# Designing a nanobody against a bacterial lipocalin-type protein

How does a binder grip a surface where carboxylates and hydrogen-bonding groups lie among aromatic and aliphatic side chains? Any polar group it buries gives up water and needs a partner in return. That is the problem posed by this lipocalin/cytosolic fatty-acid binding domain-containing protein from a Gammaproteobacteria bacterium.

Target sequence: MTNLRGTWYAVGVSGDTQAGQMDETVRCKIVVSSTGAIPATGSSCYVRDYTGLSTKSIPSGSLSVSSACAVTGSLRMCQSGTCDTFRVQHAQMAKDYFTFTLVGYYLSDPDVVAFLDVVKQ

Starting nanobody: QVKLEESGGGLVQAGGSLRLSCAASERTLSNYPMAWFRQAPGAEREFVAVISSNDGRAYYADSVKGRFTISRDNAKVTVYLQMNNLKREDTAVYFCAVLRKSSNLDLERRVLYWGQGTQVTVSS

Backbone model:
Amino acid sequence: MTNLRGTWYAVGVSGDTQAGQMDETVRCKIVVSSTGAIPATGSSCYVRDYTGLSTKSIPSGSLSVSSACAVTGSLRMCQSGTCDTFRVQHAQMAKDYFTFTLVGYYLSDPDVVAFLDVVKQ
Amino acid sequence: QVKLEESGGGLVQAGGSLRLSCAASERTLSNYPMAWFRQAPGAEREFVAVISSNDGRAYYADSVKGRFTISRDNAKVTVYLQMNNLKREDTAVYFCAVLRKSSNLDLERRVLYWGQGTQVTVSS
């Protein structure tokens, strides 16, 4: 099923769960193709931390939704030539099919986690 | 106050080796990634290497891959940079740094604490 096709906006927080410092704010635009793949252009995140605003591109990834409304997948994120993978750990699609919540982590440091509400455009 | 003390710098002939050390003053810093940066005369400071606190994974600038190795001893709260096959372009002040854990991929923006630097000079 490709019920995730479309443009999604995510907002939430991220940070270091080991230190208990969820002090980054996150806003993303995520474009999902009919196959669940993330196209090379069109998707990005803005992240604010104590050093200011930064922008990450999302040049690849995939998301899928199960018949039980679980959302899974990963997003490749890049900034200034450096990339990391964000993996969806827990995500649940709401009954309206326009909203899901997610918890995910970064492969380079799994103590860095994001909590996001994701809403379809 | 947090202190990072670098040591091991000096003068070395091209092709030679040096090992830098950086000791942190507080045990809690063993929970954070640690990194080396360098600044050559007249240049901007640049990333050299970083080592994770969790699993010891290391990442390197392209200019030093295969020649430099970063490692850490969490019991001593110390990070090392083994520099082999040194070249004239490696001449710089080398700075130890402790990084916050963060989603920011611009590593210099993640620096919480800087060392004072140690000079490395590679002669012909």

Numbering is sequential along each chain, and every substitution is in the nanobody. Structures and binding outcomes are all computed; nothing is measured. Each design is compared with the parent sequence, the best so far.

## 1. Arg109Leu

Arg109 in CDR3 forms a salt bridge with target Asp49 and a hydrogen bond with Thr51. Does Arg109Leu bind more tightly or more loosely?

Neither; it is predicted to bind about as well, so the parent stays. Leucine rests against target Thr51 and its backbone bonds to Tyr50, suggesting that the salt bridge is dispensable.

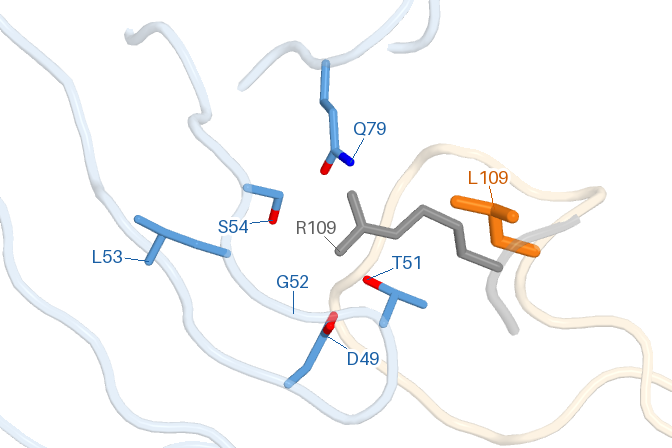
Arg109Leu near target Asp49 and Thr51, with the old side chain gray, the new one orange and target residues blue. Here and below, any dashes link polar atoms that lie close in one sampled model; a bond that most other predictions lack is treated as absent in the text.

## 2. Arg100Asp

Arg100 in CDR3 pairs with target Asp23 and leans on Tyr50. How does Arg100Asp change affinity?

Predicted affinity falls. Aspartate hydrogen-bonds to target Tyr50, but the salt bridge is gone, and this acidic neighborhood probably disfavors another negative charge.

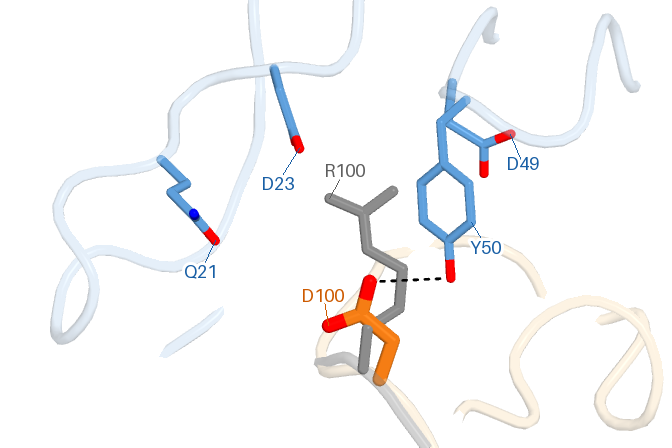
Arg100Asp near target Asp23 and Tyr50.

## 3. Ser102Phe and Ser103Phe

Both CDR3 serines hydrogen-bond to target Glu24, and Ser103 also engages Lys56 and Tyr106. Does binding go down with Ser102Phe and Ser103Phe?

Yes, predicted binding drops sharply, and the nanobody cannot be placed reliably. Two rings lacking hydroxyls may crowd this polar spot, though neither can be blamed individually.

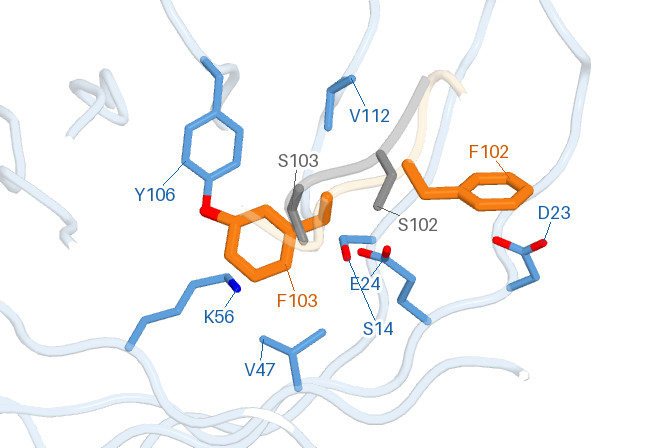
Ser102Phe and Ser103Phe near target Glu24, Lys56 and Tyr106.

## 4. Arg57Lys and Leu105Phe

Arg57 in CDR2 has no lasting contact, while Leu105 in CDR3 lies against target Cys78, Gln79, Thr82, Cys83 and Asp84. Do Arg57Lys and Leu105Phe improve recognition?

Yes, predicted recognition improves, and this becomes the parent sequence. Phenylalanine additionally reaches target Lys56, Met77 and Tyr106, while the lysine finds no steady partner. Broader packing may help, but the two effects are not separated.

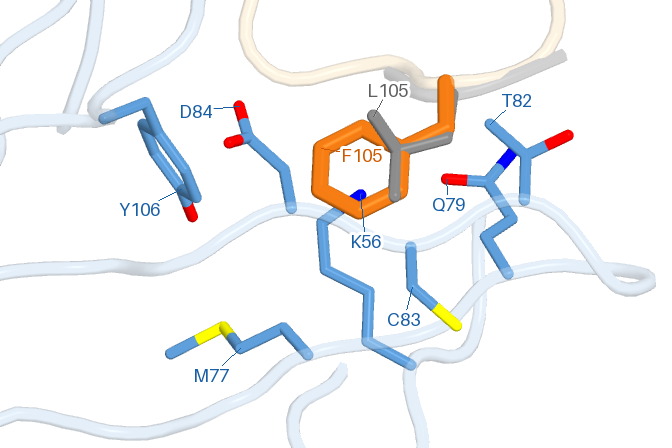
Leu105Phe among target Lys56, Met77, Gln79 and Tyr106.

## 5. Tyr32Ser, Ser103Arg and Phe105His

Tyr32 in CDR1 grazes target Asp16 and Ala19, Ser103 bonds to Glu24 and Lys56, and Phe105 covers the patch around Cys78. Tighter or looser after Tyr32Ser, Ser103Arg and Phe105His?

Much looser, by prediction, with no dependable binding pose. Arginine may be too long for the serine's place and histidine too polar for the patch, but any of the three could be responsible.

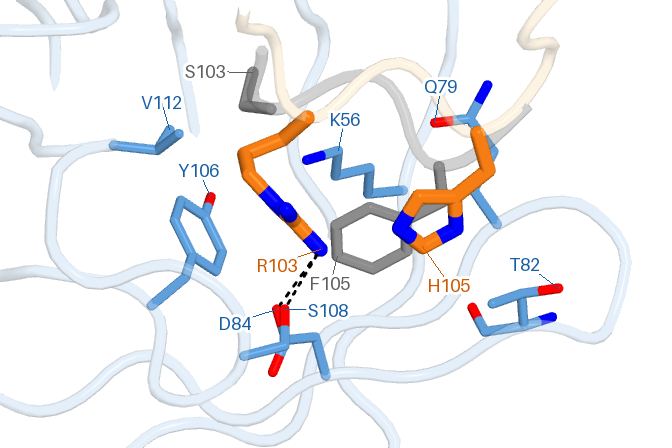
Ser103Arg and Phe105His near target Lys56, Gln79 and Tyr106.

## 6. Lys101Gln

Lys101 in CDR3 forms salt bridges with target Asp109 and Asp111, bonds to Gln18 and touches Asp16. Does Lys101Gln hold the target more tightly or more loosely?

Far more loosely, in the model. Glutamine keeps only the contact with target Asp16. This cluster of carboxylates appears to need a positive charge.

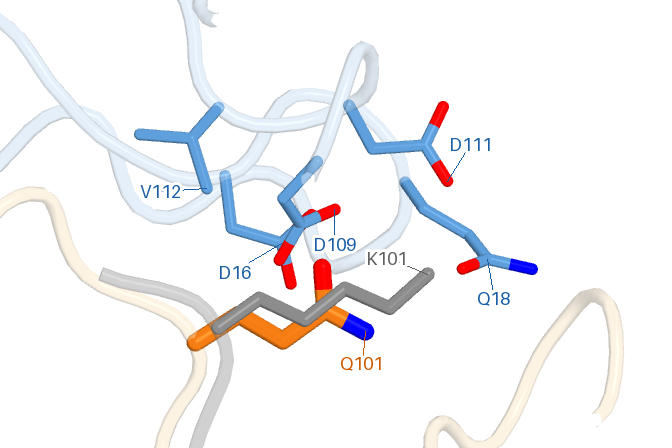
Lys101Gln near target Asp16, Gln18, Asp109 and Asp111.

## 7. Tyr59Leu, Lys101Arg and Phe105Leu

Tyr59 in CDR2 has no steady partner, Lys101 faces the target's aspartate cluster, and Phe105 covers the Cys78 patch. What do Tyr59Leu, Lys101Arg and Phe105Leu do to affinity?

Predicted affinity rises, and all three are carried forward. Leu59 meets target Ser108, while Leu105 resumes its original contacts. Arg101 forms salt bridges with target Asp16 and Asp109 and also touches Gln18, Asp111 and Val112. Its broad guanidinium plausibly suits the cluster, though the gain belongs to the combination.

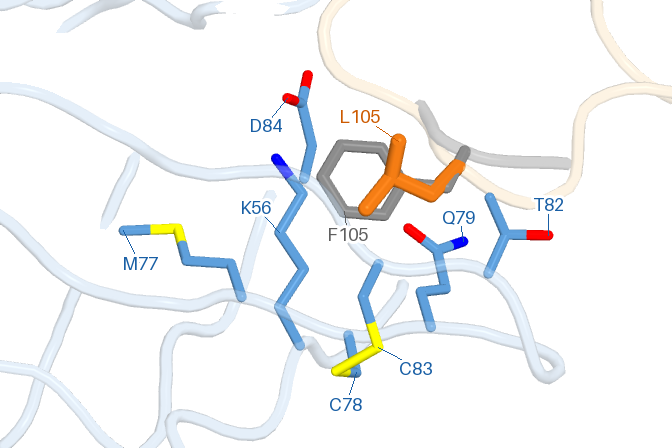
Phe105Leu near target Cys78, Gln79, Thr82 and Asp84.

## 8. Ser52Ala

Ser52 in CDR2 sits against target Asp109. Does Ser52Ala weaken binding?

No, predicted binding strengthens, giving a new parent sequence. Alanine keeps the contact, nanobody Asn54 gains a hydrogen bond to target Asp109, and the backbone of nanobody Lys57 pairs with that of target Leu107. Removing the hydroxyl may let CDR2 settle more snugly.

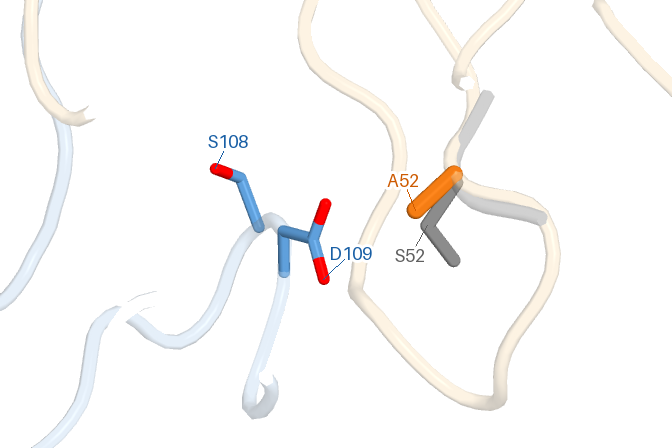
Ser52Ala beside target Ser108 and Asp109.

## 9. Gly56Arg

Gly56 in CDR2 skims the target loop from Leu107 to Pro110. Does Gly56Arg improve recognition?

No, predicted recognition worsens greatly. Arginine finds no stable partner, and the bonds from nanobody Asn54 to target Asp109 and from Lys57 to target Leu107 disappear. CDR2 may depend on glycine's small size or backbone freedom.

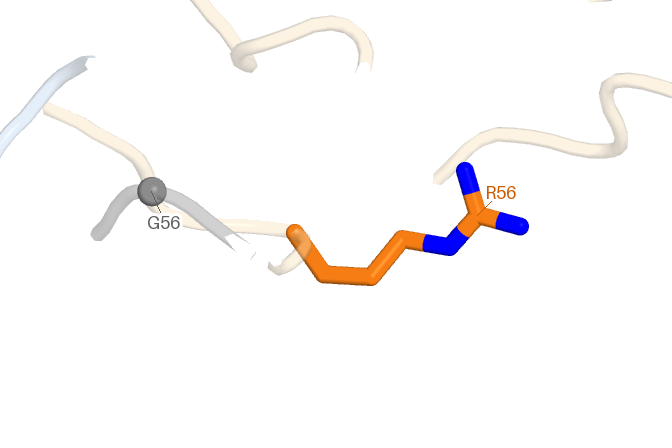
Gly56Arg, with the old binder laid onto the new pose and no target residue close enough to draw.

## 10. Leu59Tyr and Leu105Phe

Leu59 now touches target Asp84 and Ser108, and Leu105 occupies the Cys78 patch. Tighter or looser after Leu59Tyr and Leu105Phe?

The prediction is much looser. Phenylalanine regains its wider footprint, but tyrosine makes no steady contact, and nanobody Ala52 and Asn54 lose hold of the target. Since Phe105 appears in an earlier improvement, suspicion falls on Tyr59.

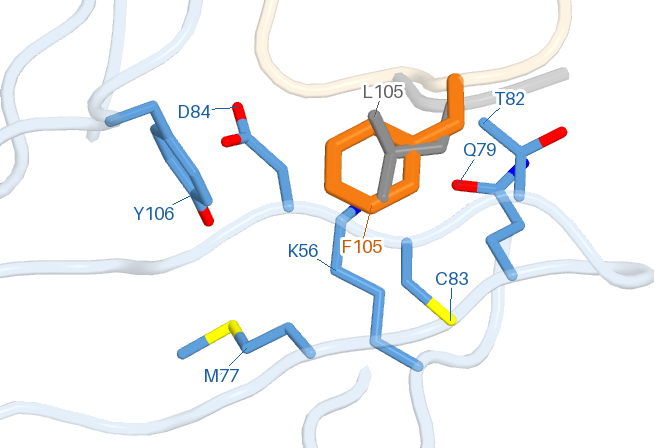
Leu105Phe near target Met77, Thr82, Asp84 and Tyr106.

## 11. Asn54Ser and Ser102Leu

Asn54 hydrogen-bonds to target Asp109 and Asp111, and Ser102 to Glu24. Do Asn54Ser and Ser102Leu tighten or loosen the grip?

They are predicted to loosen it greatly. Ser54 keeps only the bond to target Asp111, while Leu102 presses against Glu24, Asp49 and Tyr50. Each substitution leaves a carboxylate short of a donor, so either may be costly.

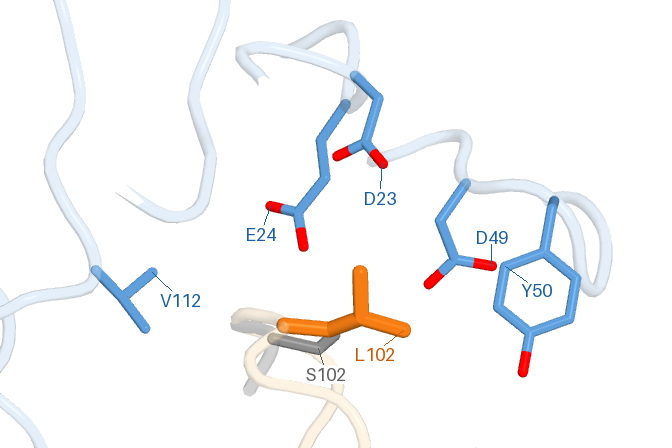
Ser102Leu near target Glu24, Asp49 and Tyr50.

## 12. Pro33Val and Arg109Pro

Pro33 in CDR1 brushes target Asp109, while Arg109 engages target Tyr50 and Thr51. How does affinity respond to Pro33Val and Arg109Pro?

Computed affinity falls. Valine makes the same faint contact, and proline keeps the backbone bond to target Tyr50 but loses Thr51. That loss may matter, since the tolerated leucine still touches Thr51, but altered shape in either loop could also explain it.

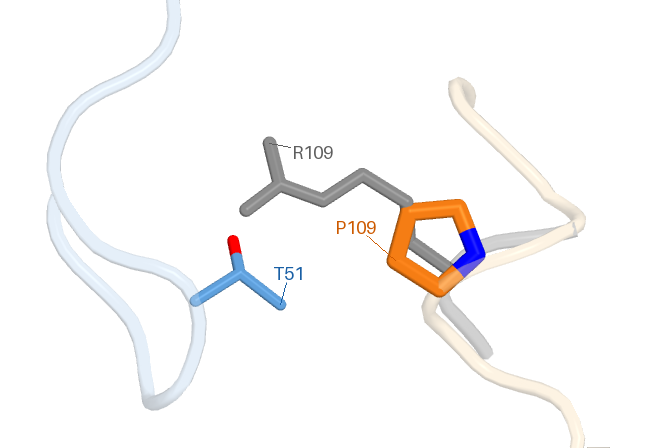
Arg109Pro beside target Thr51.

## 13. Leu59Phe and Ser102Asn

Leu59 rests on target Asp84 and Ser108, and Ser102 bonds to Glu24. Does binding drop with Leu59Phe and Ser102Asn?

Yes, steeply, according to the prediction. Phenylalanine has no lasting contact, and asparagine bonds to target Asp49 while merely touching Glu24. A poorly fitting ring and a redirected hydrogen bond are both plausible causes.

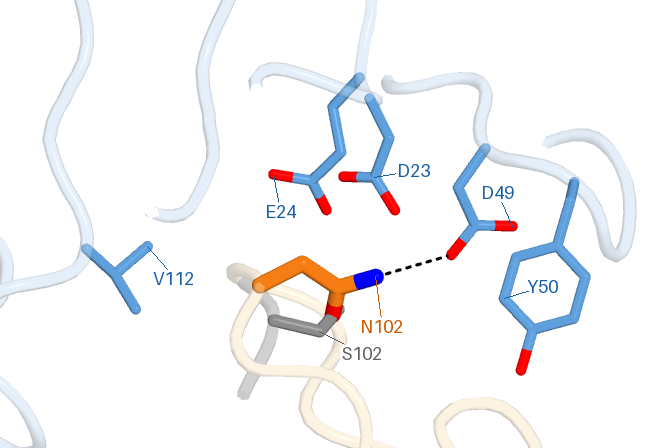
Ser102Asn near target Glu24 and Asp49.

## 14. Ala52Lys and Gly56Pro

Ala52 contacts target Asp109, and Gly56 lightly touches the same loop. Do Ala52Lys and Gly56Pro improve recognition?

No, modelled recognition is far poorer. Lysine touches target Asp109 and bonds to the Ser108 backbone, but proline has no steady contact, and nanobody Asn54 and Lys57 lose their hydrogen bonds. Added bulk, backbone rigidity or both probably disturb CDR2.

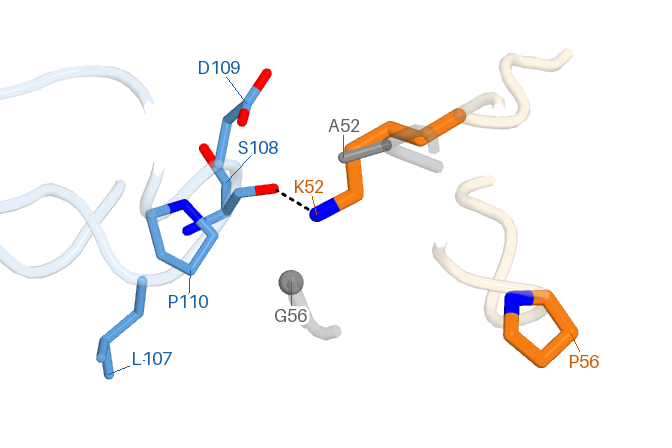
Ala52Lys and Gly56Pro beside target Leu107, Ser108, Asp109 and Pro110.

## 15. Leu59Tyr

Leu59 lies against target Asp84 and Ser108. Tighter or looser with Leu59Tyr alone?

Much looser, as computed. Tyrosine only grazes target Ser108, and nanobody Ala52, Asn54 and Lys57 each lose a contact. This substitution alone is enough for a large loss, suggesting that a ring here keeps CDR2 from seating properly.

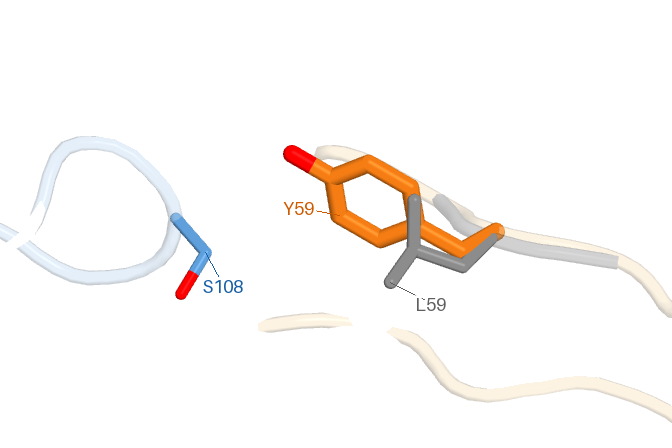
Leu59Tyr near target Ser108, with the old binder laid onto the new pose.

## 16. Lys57Ser

The backbone of Lys57 pairs with that of target Leu107. Does Lys57Ser bind more tightly or more loosely?

More loosely, by prediction. Serine still bonds to the target's Leu107 backbone and touches Ser108, but nanobody Leu59 loses target Asp84 and Arg101 loses its salt bridge to target Asp109. Local contacts explain little, though losing a positive charge near an acidic surface may contribute.

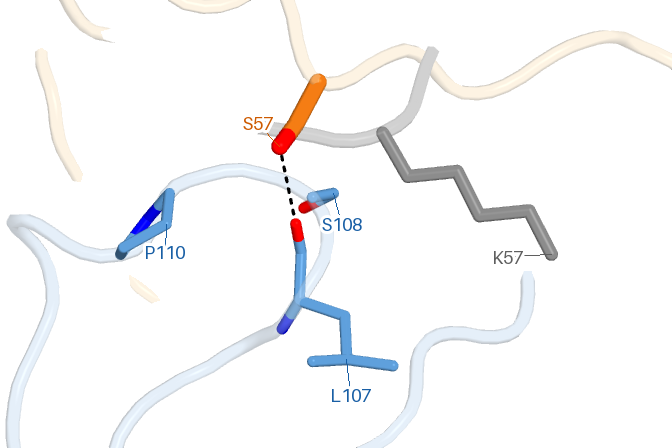
Lys57Ser near target Leu107, Ser108 and Pro110.

## What does this target want from a binder?

Design 8 is the best overall, carrying Ser52Ala, Arg57Lys, Tyr59Leu and Lys101Arg. It has a confidently modelled interface and is predicted to bind far better than the starting nanobody.

Final sequence: QVKLEESGGGLVQAGGSLRLSCAASERTLSNYPMAWFRQAPGAEREFVAVIASNDGKALYADSVKGRFTISRDNAKVTVYLQMNNLKREDTAVYFCAVLRRSSNLDLERRVLYWGQGTQVTVSS

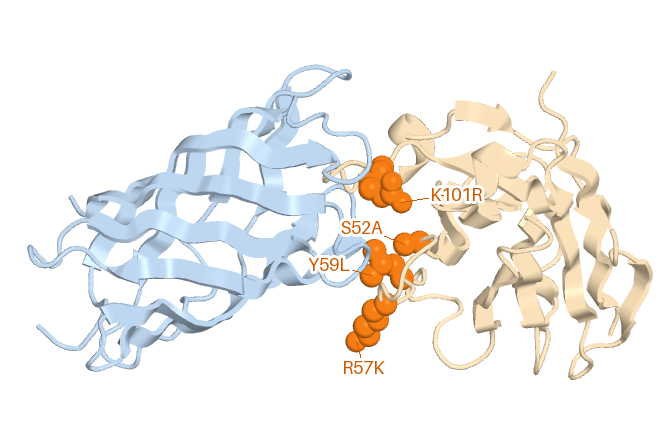
The whole final complex, with the target pale blue, the nanobody pale orange and side chains that differ from the start as orange spheres.

In CDR3, the predictions favor a positive charge at 101, facing target Asp16, Asp109 and Asp111. They support keeping small hydroxyl side chains at 102 and 103 for target Glu24 and Lys56, although these change only alongside other substitutions. Position 105 accepts leucine or phenylalanine against the target's Cys78 patch. Asn104, never varied, bonds to target Asp49, Thr51 and Gln79, while position 109 tolerates losing its charge.

In CDR2, the predictions favor a close fit to the target loop from Leu107 to Asp111: alanine at 52, glycine at 56, lysine over serine at 57 and leucine at 59, with Asn54 bonding to both of the loop's aspartates.

They disfavor an acid at 100, a neutral residue at 101, a ring at 59 and replacement of Gly56. Every design that enlarges Ser102 or Ser103 also fares badly, so added bulk there is best avoided.